# Designing a minibinder against an Oscillospiraceae transposase

The target is a transposase from Oscillospiraceae, possibly a single domain of it: MKRTKRKLVIFSQSQWERVCKCAKALKMKPATYIRNMSLHKEWKCYNGEDICFPLKIINHIGTDMNMILKVAESTNSEHLEKLRELKKQFEDYRSIFYRYYSQLLNDA

The starting minibinder: GKLPKAILFFLKIIAEVIGYLAKILKSLKKKKKAKTKKGKKAEKQLSKAAKRTREDLKKLFRPFIRRARDNPEFRRRLRRMYNEIFGN

Modelled complex:
């Protein structure tokens, strides 16, 4: 389908600032963000922080888990193998969440 | 669906990491190597990571509870898990 429809949508200053902040966090233009969010019925976002904030936190935890593993290795911890298992499980689930959010954002 | 179960399991993994972190910190403090420059640095790094990971996990529950607005059972399970991890 080569035809597009255009609509004017009015935002308050604070609403638009929230939209731009969320779009920036997901590395997309505001219009793309608006279209993706309006089309994803299963992931309703009451503000952009509910979508991009979890991804940011998940990545931050991953960085800390890498440091935890390095210290466990250097101290020859008896828990090292369990931590390696947990890190592998964490990375597997992080990939699932990242793919899911990417699908939500690209279905438009 | 499958996504609520995946979220609950993911949060459990992070909680287990925090638990093992506490065990490693306790073990490190018992050893005389904890008094060396290298051992004190390792203990400080682990303590910082433990605090940040615990706070990050706590913050992660809020958006998932908000996301579960239309799923009362999932929302209840998230709140129960939060209380088990962070309650007294």
């Amino acid at each position: 389908m080569k035809r597009t429809k255009r609509k004017l949508v009015i935002f308050s200053q604070s609403q638009w600032e929230r939209v731009c902040k969320c779009a920036k966090a997901l590395k997309m233009k505001p219009a793309t963000y608006i279209r993706n969010m309006s089309l994803h019925k299963e992931w309703k976002c009451y503000n952009g922080e509910d979508i991009c904030f979890p991804l940011k936190i998940i990545n931050h935890i991953g960085t800390d888990m890498n440091m935890i593993l390095k210290v466990a290795e250097s101290t020859n911890s008896e828990h090292l193998e369990k931590l390696r298992e947990l890190k592998k499980q964490f990375e597997d689930y992080r990939s699932i969440f990242y793919r899911y959010y990417s699908q939500l954002l690209n279905d438009a | 669906g499958k996504l609520p179960k995946a979220i609950l399991f993911f949060l459990k993994i992070i909680a287990e990491v925090i638990g093992y972190l506490a065990k490693i910190l306790k073990s490190l403090k018992k050893k005389k190597k904890a008094k060396t420059k290298k051992g004190k640095k390792a203990e400080k790094q682990l303590s910082k990571a433990a605090k940040r990971t615990r706070e990050d996990l706590k913050k992660l529950f809020r958006p998932f509870i908000r996301r579960a607005r239309d799923n009362p059972e999932f929302r209840r399970r998230l709140r129960r898990m939060y209380n088990e991890i962070f309650g007294n």

Every structure and binding outcome here is predicted by computation, and none has been measured.

1. The binder substitution p.Glu16Phe is expected to reduce affinity relative to the template, meaning the best design so far, here the starting one. In the binder's first helix, Glu16 rests against target Leu86. Phenylalanine might seem a natural partner for leucine, but the variant cannot be placed on the target with confidence, so no new contacts explain the loss. Glu16 stays.

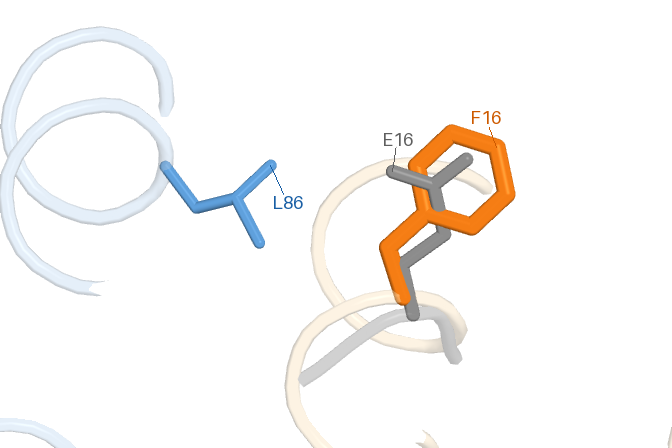
Binder p.Glu16Phe beside target Leu86, with the old side chain in gray, the new one in orange and the target in blue. Dashes in these pictures mark polar contacts in a single prediction; the text goes by what most predictions agree on, which may be fewer bonds.

2. Combining p.Phe10Gln + p.Leu60Trp is expected to reduce affinity sharply. In the template, Phe10 of the first helix lies against target Ile58, Phe90 and Tyr93, while Leu60 of the second meets target Pro54, Ile57 and Ile58. No reliable binding mode emerges for the variant, which is dropped. Glutamine may be too polar for this greasy surface and tryptophan too bulky, though their effects cannot be separated.

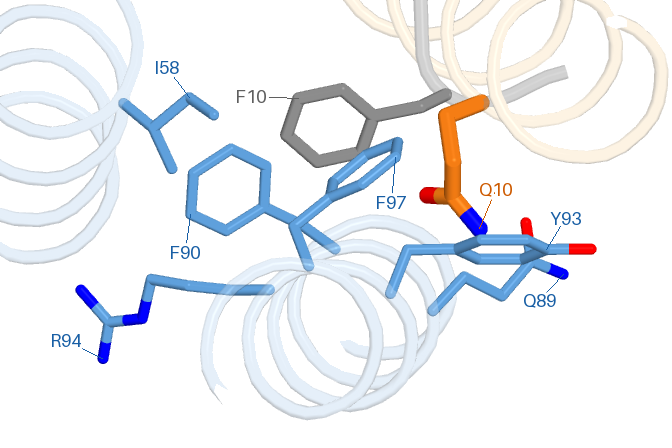
Binder p.Phe10Gln, overlaid on the earlier design's pose, with target Ile58, Gln89, Phe90, Tyr93, Arg94 and Phe97.

3. With p.Tyr20Lys, affinity is expected to fall. Tyr20, in the binder's first helix, spans target His79, Lys82 and Leu86, whereas lysine retains only Leu86. The binder also shifts, gaining contact with target Phe53 through Pro63 but losing, among others, that of its Phe10 with target Phe90. A positive charge near target Lys82 may be unwelcome. The template is unchanged.

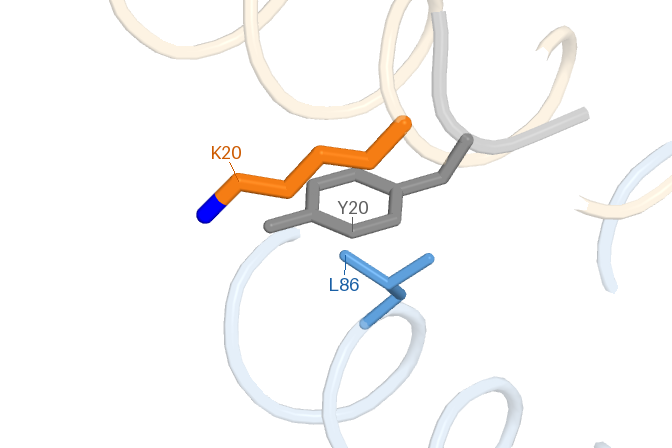
Binder p.Tyr20Lys near target Leu86, with the old binder overlaid on the new pose.

4. The pair p.Ile24Ser + p.Leu60Val is expected to reduce affinity and is not kept. Binder Ile24, in the first helix, touches target His79, and binder Leu60 covers the patch around target Ile57. Both substitutions remove hydrophobic bulk, which plausibly leaves these separate sites less well covered. The variant's placement is too uncertain to show which matters more.

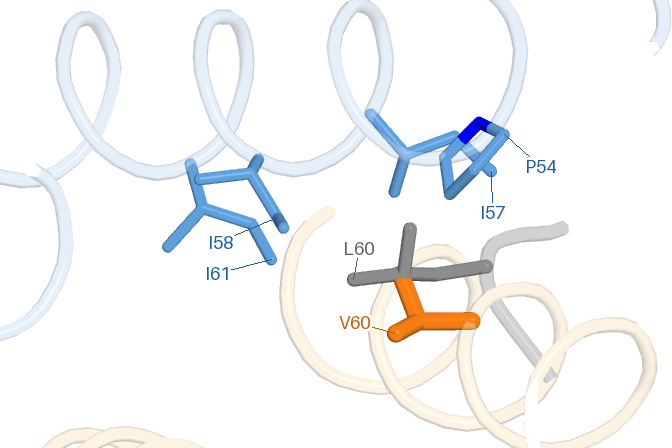
Binder p.Leu60Val with target Pro54, Ile57, Ile58 and Ile61.

5. Introducing p.Phe10Leu + p.Ile24Phe is expected to enhance affinity. Binder Leu10 preserves the contacts with target Ile58, Phe90 and Tyr93. Where Ile24 reaches only target His79, Phe24 also meets Val71, Ala72, Ser77 and Leu83, filling a largely nonpolar corner where a loop joins two target helices. That wider fit is an attractive explanation, although neither substitution is tested alone. Both enter the template.

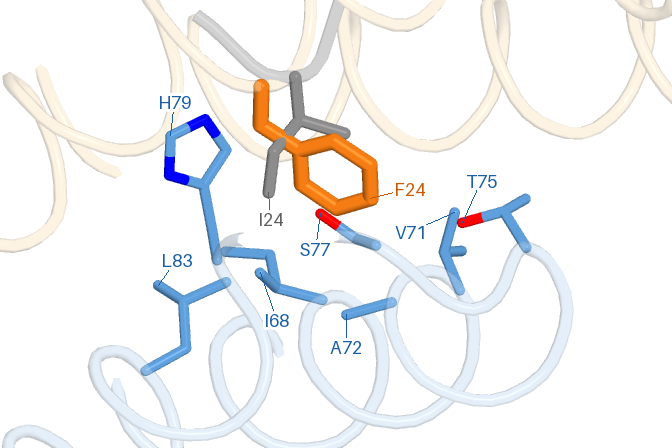
Binder p.Ile24Phe among target Ile68, Val71, Ala72, Thr75, Ser77, His79 and Leu83.

6. A large reduction in affinity is expected from p.Ala42Ser + p.Leu60Ser, both in the binder's second helix. Ala42 only grazes target Val71 and Thr75, while Leu60 sits firmly on target Pro54, Ile57 and Ile58. The variant finds no convincing position and is discarded. A small polar group facing that hydrophobic patch is the likelier culprit, but each substitution of Leu60 so far comes with a second change, so this remains an inference.

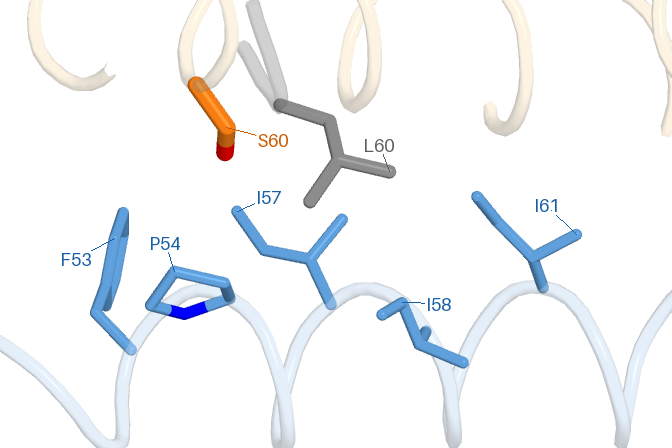
Binder p.Leu60Ser, overlaid on the earlier design's pose, with target Phe53, Pro54, Ile57, Ile58 and Ile61.

7. On its own, p.Ser27Glu is expected to enhance affinity. Ser27, late in the binder's first helix, scarcely reaches target Glu78. The longer glutamate lies against target Ser77 and hydrogen-bonds to it and to the backbone of Glu78, while binder Lys31 gains a hydrogen bond to the backbone of target Thr75. These links to the loop apparently outweigh repulsion from the nearby Glu78 side chain. Glu27 is carried forward.

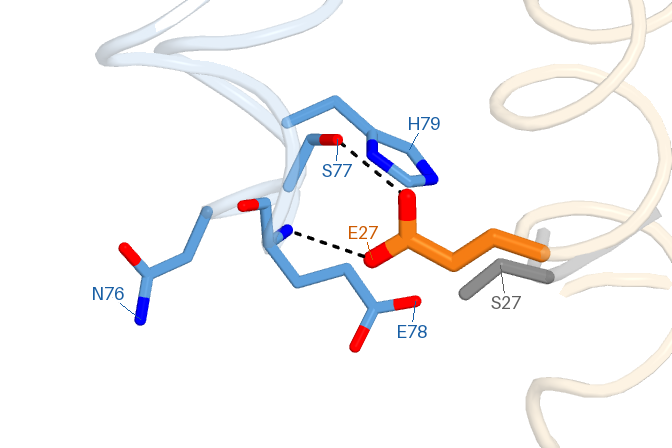
Binder p.Ser27Glu beside target Asn76, Ser77, Glu78 and His79.

8. The variant p.Glu27Leu + p.Ala42Met is expected to reduce affinity. Leucine's side chain cannot form hydrogen bonds, and binder position 27 loses its hold on target Ser77 and Glu78. Binder Met42 does settle against target Val71, which alanine only brushes, and other contacts come and go. The added packing seems insufficient to pay for releasing the loop, so the template keeps Glu27 and Ala42.

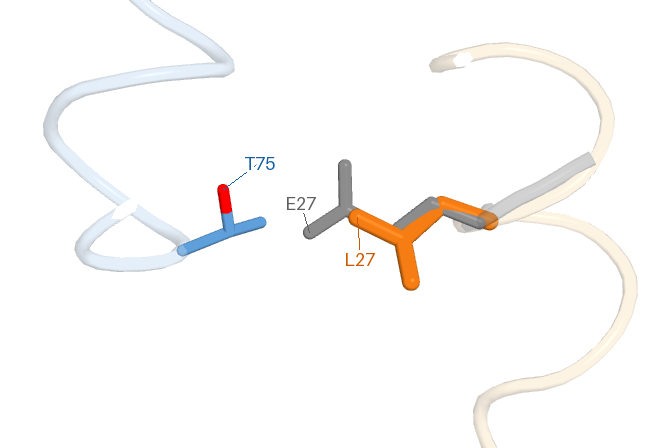
Binder p.Glu27Leu near target Thr75, with the old binder overlaid on the new pose.

9. Enhanced affinity is expected for p.Tyr20Val + p.Ala50Ser, which becomes the template. Binder Val20 keeps target His79 and trades tyrosine's contacts with Lys82 and Leu86 for Leu83, while binder Glu27 now also leans on target Glu78. Position 50, in the binder's second helix, makes no lasting contact before or after. A compact nonpolar residue may suit position 20 better than tyrosine or lysine, though a contribution from Ser50 cannot be excluded.

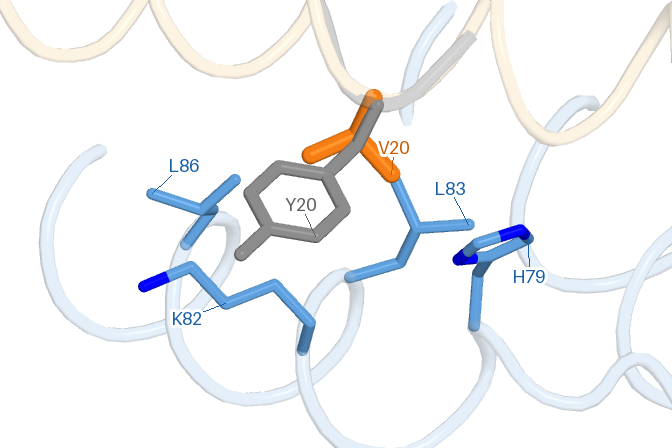
Binder p.Tyr20Val with target His79, Lys82, Leu83 and Leu86.

10. Together, p.Arg52Met + p.Phe64Asn are expected to reduce affinity. Both lie in the binder's second helix. Neutral methionine gives up the salt bridge from Arg52 to target Asp64, and asparagine loses the packing of Phe64 against target Pro54 and Phe97. A salt bridge between binder Arg66 and target Asp50 also disappears. Any of these losses could contribute, and neither substitution is retained.

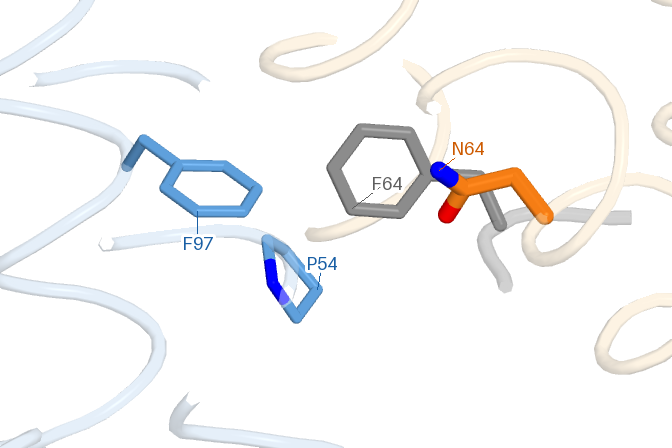
Binder p.Phe64Asn with target Pro54 and Phe97.

11. With p.Ile13Asn + p.Ile14Val, expected affinity stays about the same. In the binder's first helix, Asn13 still meets target Phe90 and Tyr93, but replaces isoleucine's packing against Leu86 and Gln89 with a hydrogen bond to the Leu86 backbone. Binder Val14 keeps target Ile61 and Phe90. New polar contacts, including a salt bridge from binder Glu16 to target Lys82, may offset the lost hydrophobic surface. The template retains both isoleucines.

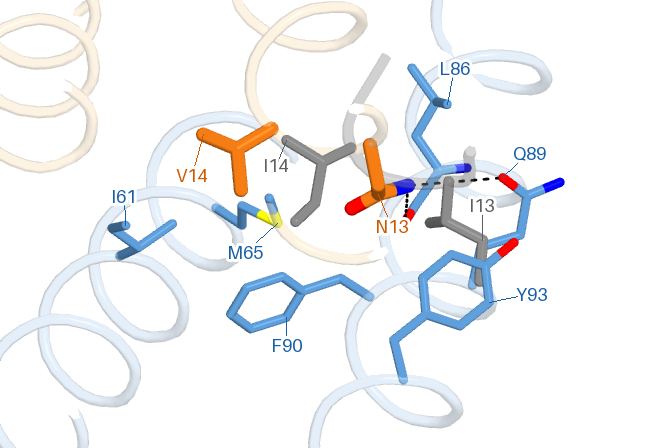
Binder p.Ile13Asn + p.Ile14Val with target Ile61, Met65, Leu86, Gln89, Phe90 and Tyr93.

12. In the second helix, p.Asp56Ser + p.Pro63Phe is expected to enhance affinity. Binder Ser56 keeps target Ile61, lets go of Ile57 and removes a negative charge close to target Asp64. Binder Phe63 adds target Phe53 to proline's contact with Pro54, and binder Leu3 and Ile7 gain target Trp43. Less repulsion, more aromatic packing and the removal of a proline from a helix are all plausible benefits. Both substitutions are adopted, with the credit unresolved.

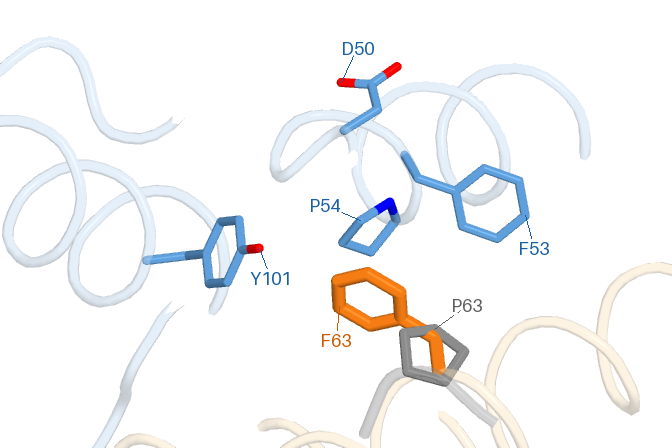
Binder p.Pro63Phe with target Asp50, Phe53, Pro54 and Tyr101, the old binder overlaid on the new pose.

13. For p.Lys38Gln + p.Leu46Phe, the expectation is reduced affinity. Position 38 of the binder's second helix has no stable target partner in either form. Further along, Phe46 keeps leucine's contacts with target Ile68 and Val71 and adds Ala72, while binder Gln45 loses target Met67. The ring may crowd its surroundings, but the contacts do not clearly explain the result. The template stands.

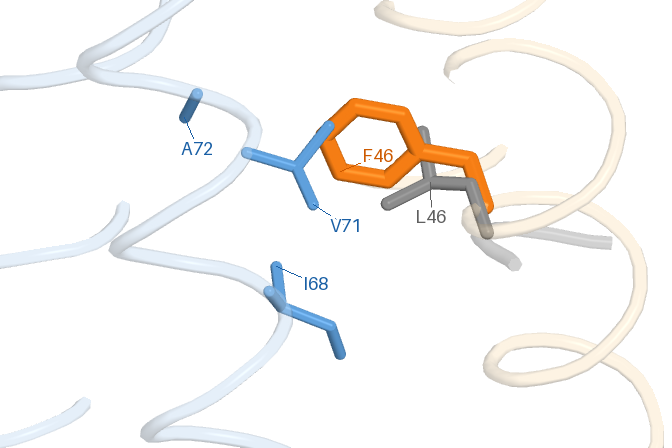
Binder p.Leu46Phe with target Ile68, Val71 and Ala72.

14. The substitution p.Ile7Phe is expected to reduce affinity. Early in the binder's first helix, Ile7 bridges target Trp43 and Phe97, but phenylalanine holds only Phe97. Nearby, binder Leu3 loses target Phe97 and Tyr101, and the contacts around target Tyr100 rearrange. The larger ring probably disturbs a close fit within this aromatic cluster, and Ile7 remains.

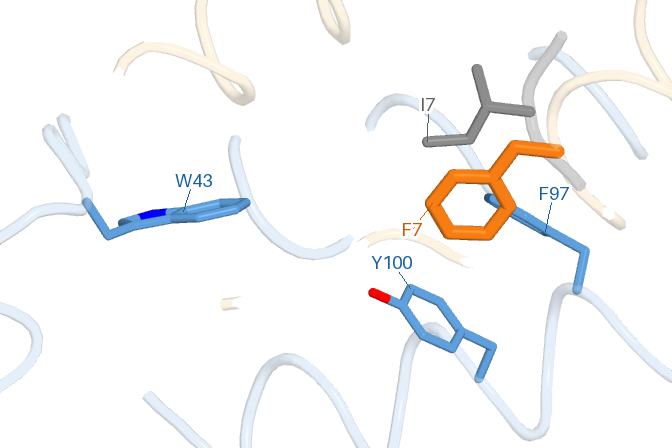
Binder p.Ile7Phe with target Trp43, Phe97 and Tyr100.

15. Little change in affinity is expected from p.Glu16Lys + p.Arg52Val, so neither is taken up. Binder Lys16 rests on target Leu86 just as glutamate does, despite the reversed charge. Binder Val52 loses the salt bridge and hardly reaches target Asp64. Unless the two effects cancel, that bridge looks dispensable, which points toward the loss of binder Phe64 as the greater problem in variant 10.

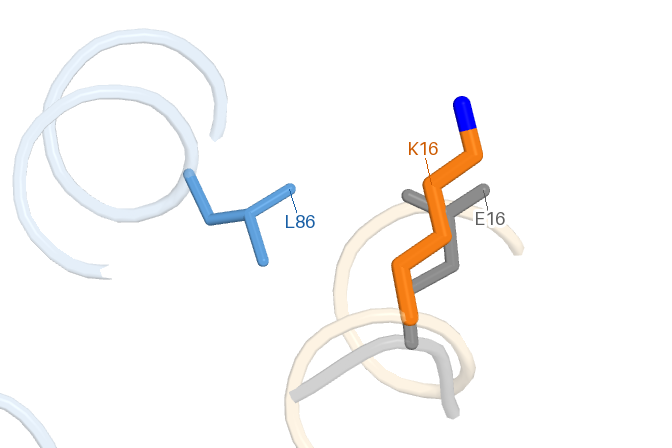
Binder p.Glu16Lys beside target Leu86.

16. The combination p.Lys2Arg + p.Asn71Arg is expected to leave affinity essentially unchanged. At the start of the binder, Lys2 lies against target Tyr100, whereas arginine only skims Tyr100 and Glu42. In the loop after the second helix, Asn71 hydrogen-bonds to target Glu42; Arg71 instead bonds to its backbone, forms a salt bridge with it and packs against both it and Trp43. The gain may balance the loss, or be too exposed to water to count for much. Neither is kept.

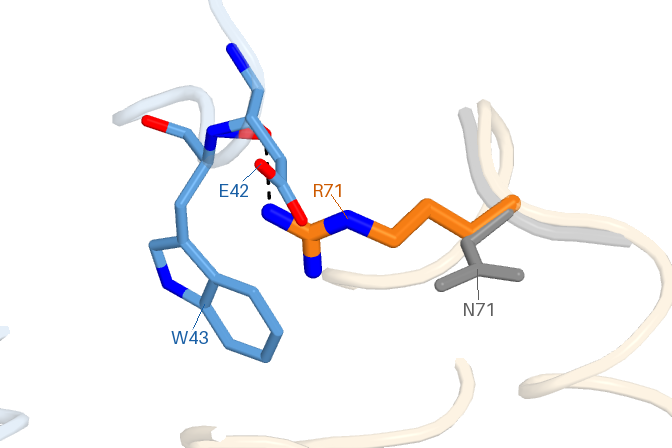
Binder p.Asn71Arg with target Glu42 and Trp43.

The best design overall is variant 12, which carries p.Phe10Leu + p.Tyr20Val + p.Ile24Phe + p.Ser27Glu + p.Ala50Ser + p.Asp56Ser + p.Pro63Phe. This set is expected to enhance affinity greatly over the start, and the interface is predicted with confidence.

Its sequence: GKLPKAILFLLKIIAEVIGVLAKFLKELKKKKKAKTKKGKKAEKQLSKASKRTRESLKKLFRFFIRRARDNPEFRRRLRRMYNEIFGN

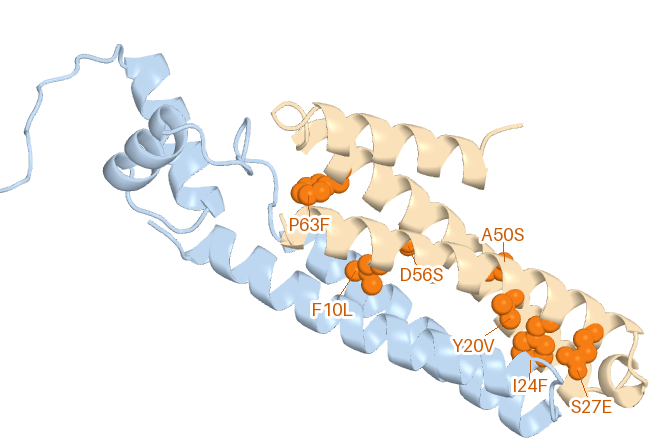
The whole final complex, with the target in pale blue, the binder in pale orange and side chains that differ from the start as orange spheres.

Against this target, the predictions favor two binder helices covering a long hydrophobic surface. On the first, Leu3 and Ile7 fit the aromatic cluster around target Trp43 and Phe97, while Leu10, Ile13 and Ile14 gather around target Phe90. Further along, the favored designs pair a compact valine at 20 with a phenylalanine at 24 that reaches target Val71, Ala72 and Leu83. The clearest individual gain is glutamate at 27, which hydrogen-bonds to the target loop at Ser77 and Glu78.

On the second helix, the predictions favor leucine at 60 and phenylalanines at 63 and 64 around target Pro54, leucine at 46 against target Ile68 and Val71, and a small neutral residue at 56 near target Asp64. These preferences come from paired substitutions and are correspondingly less certain. The sign of the charge at binder position 16 and the salt bridge at 52 appear negotiable.

The predictions disfavor lysine at binder position 20 and phenylalanine at 7 or 16, and probably at 46. They also argue against polar replacements at 10, 24, 60 and 64, resizing Leu60, or giving up the hydrogen bonds at 27. Hydrophobic bulk seems to help only where the target has room for it.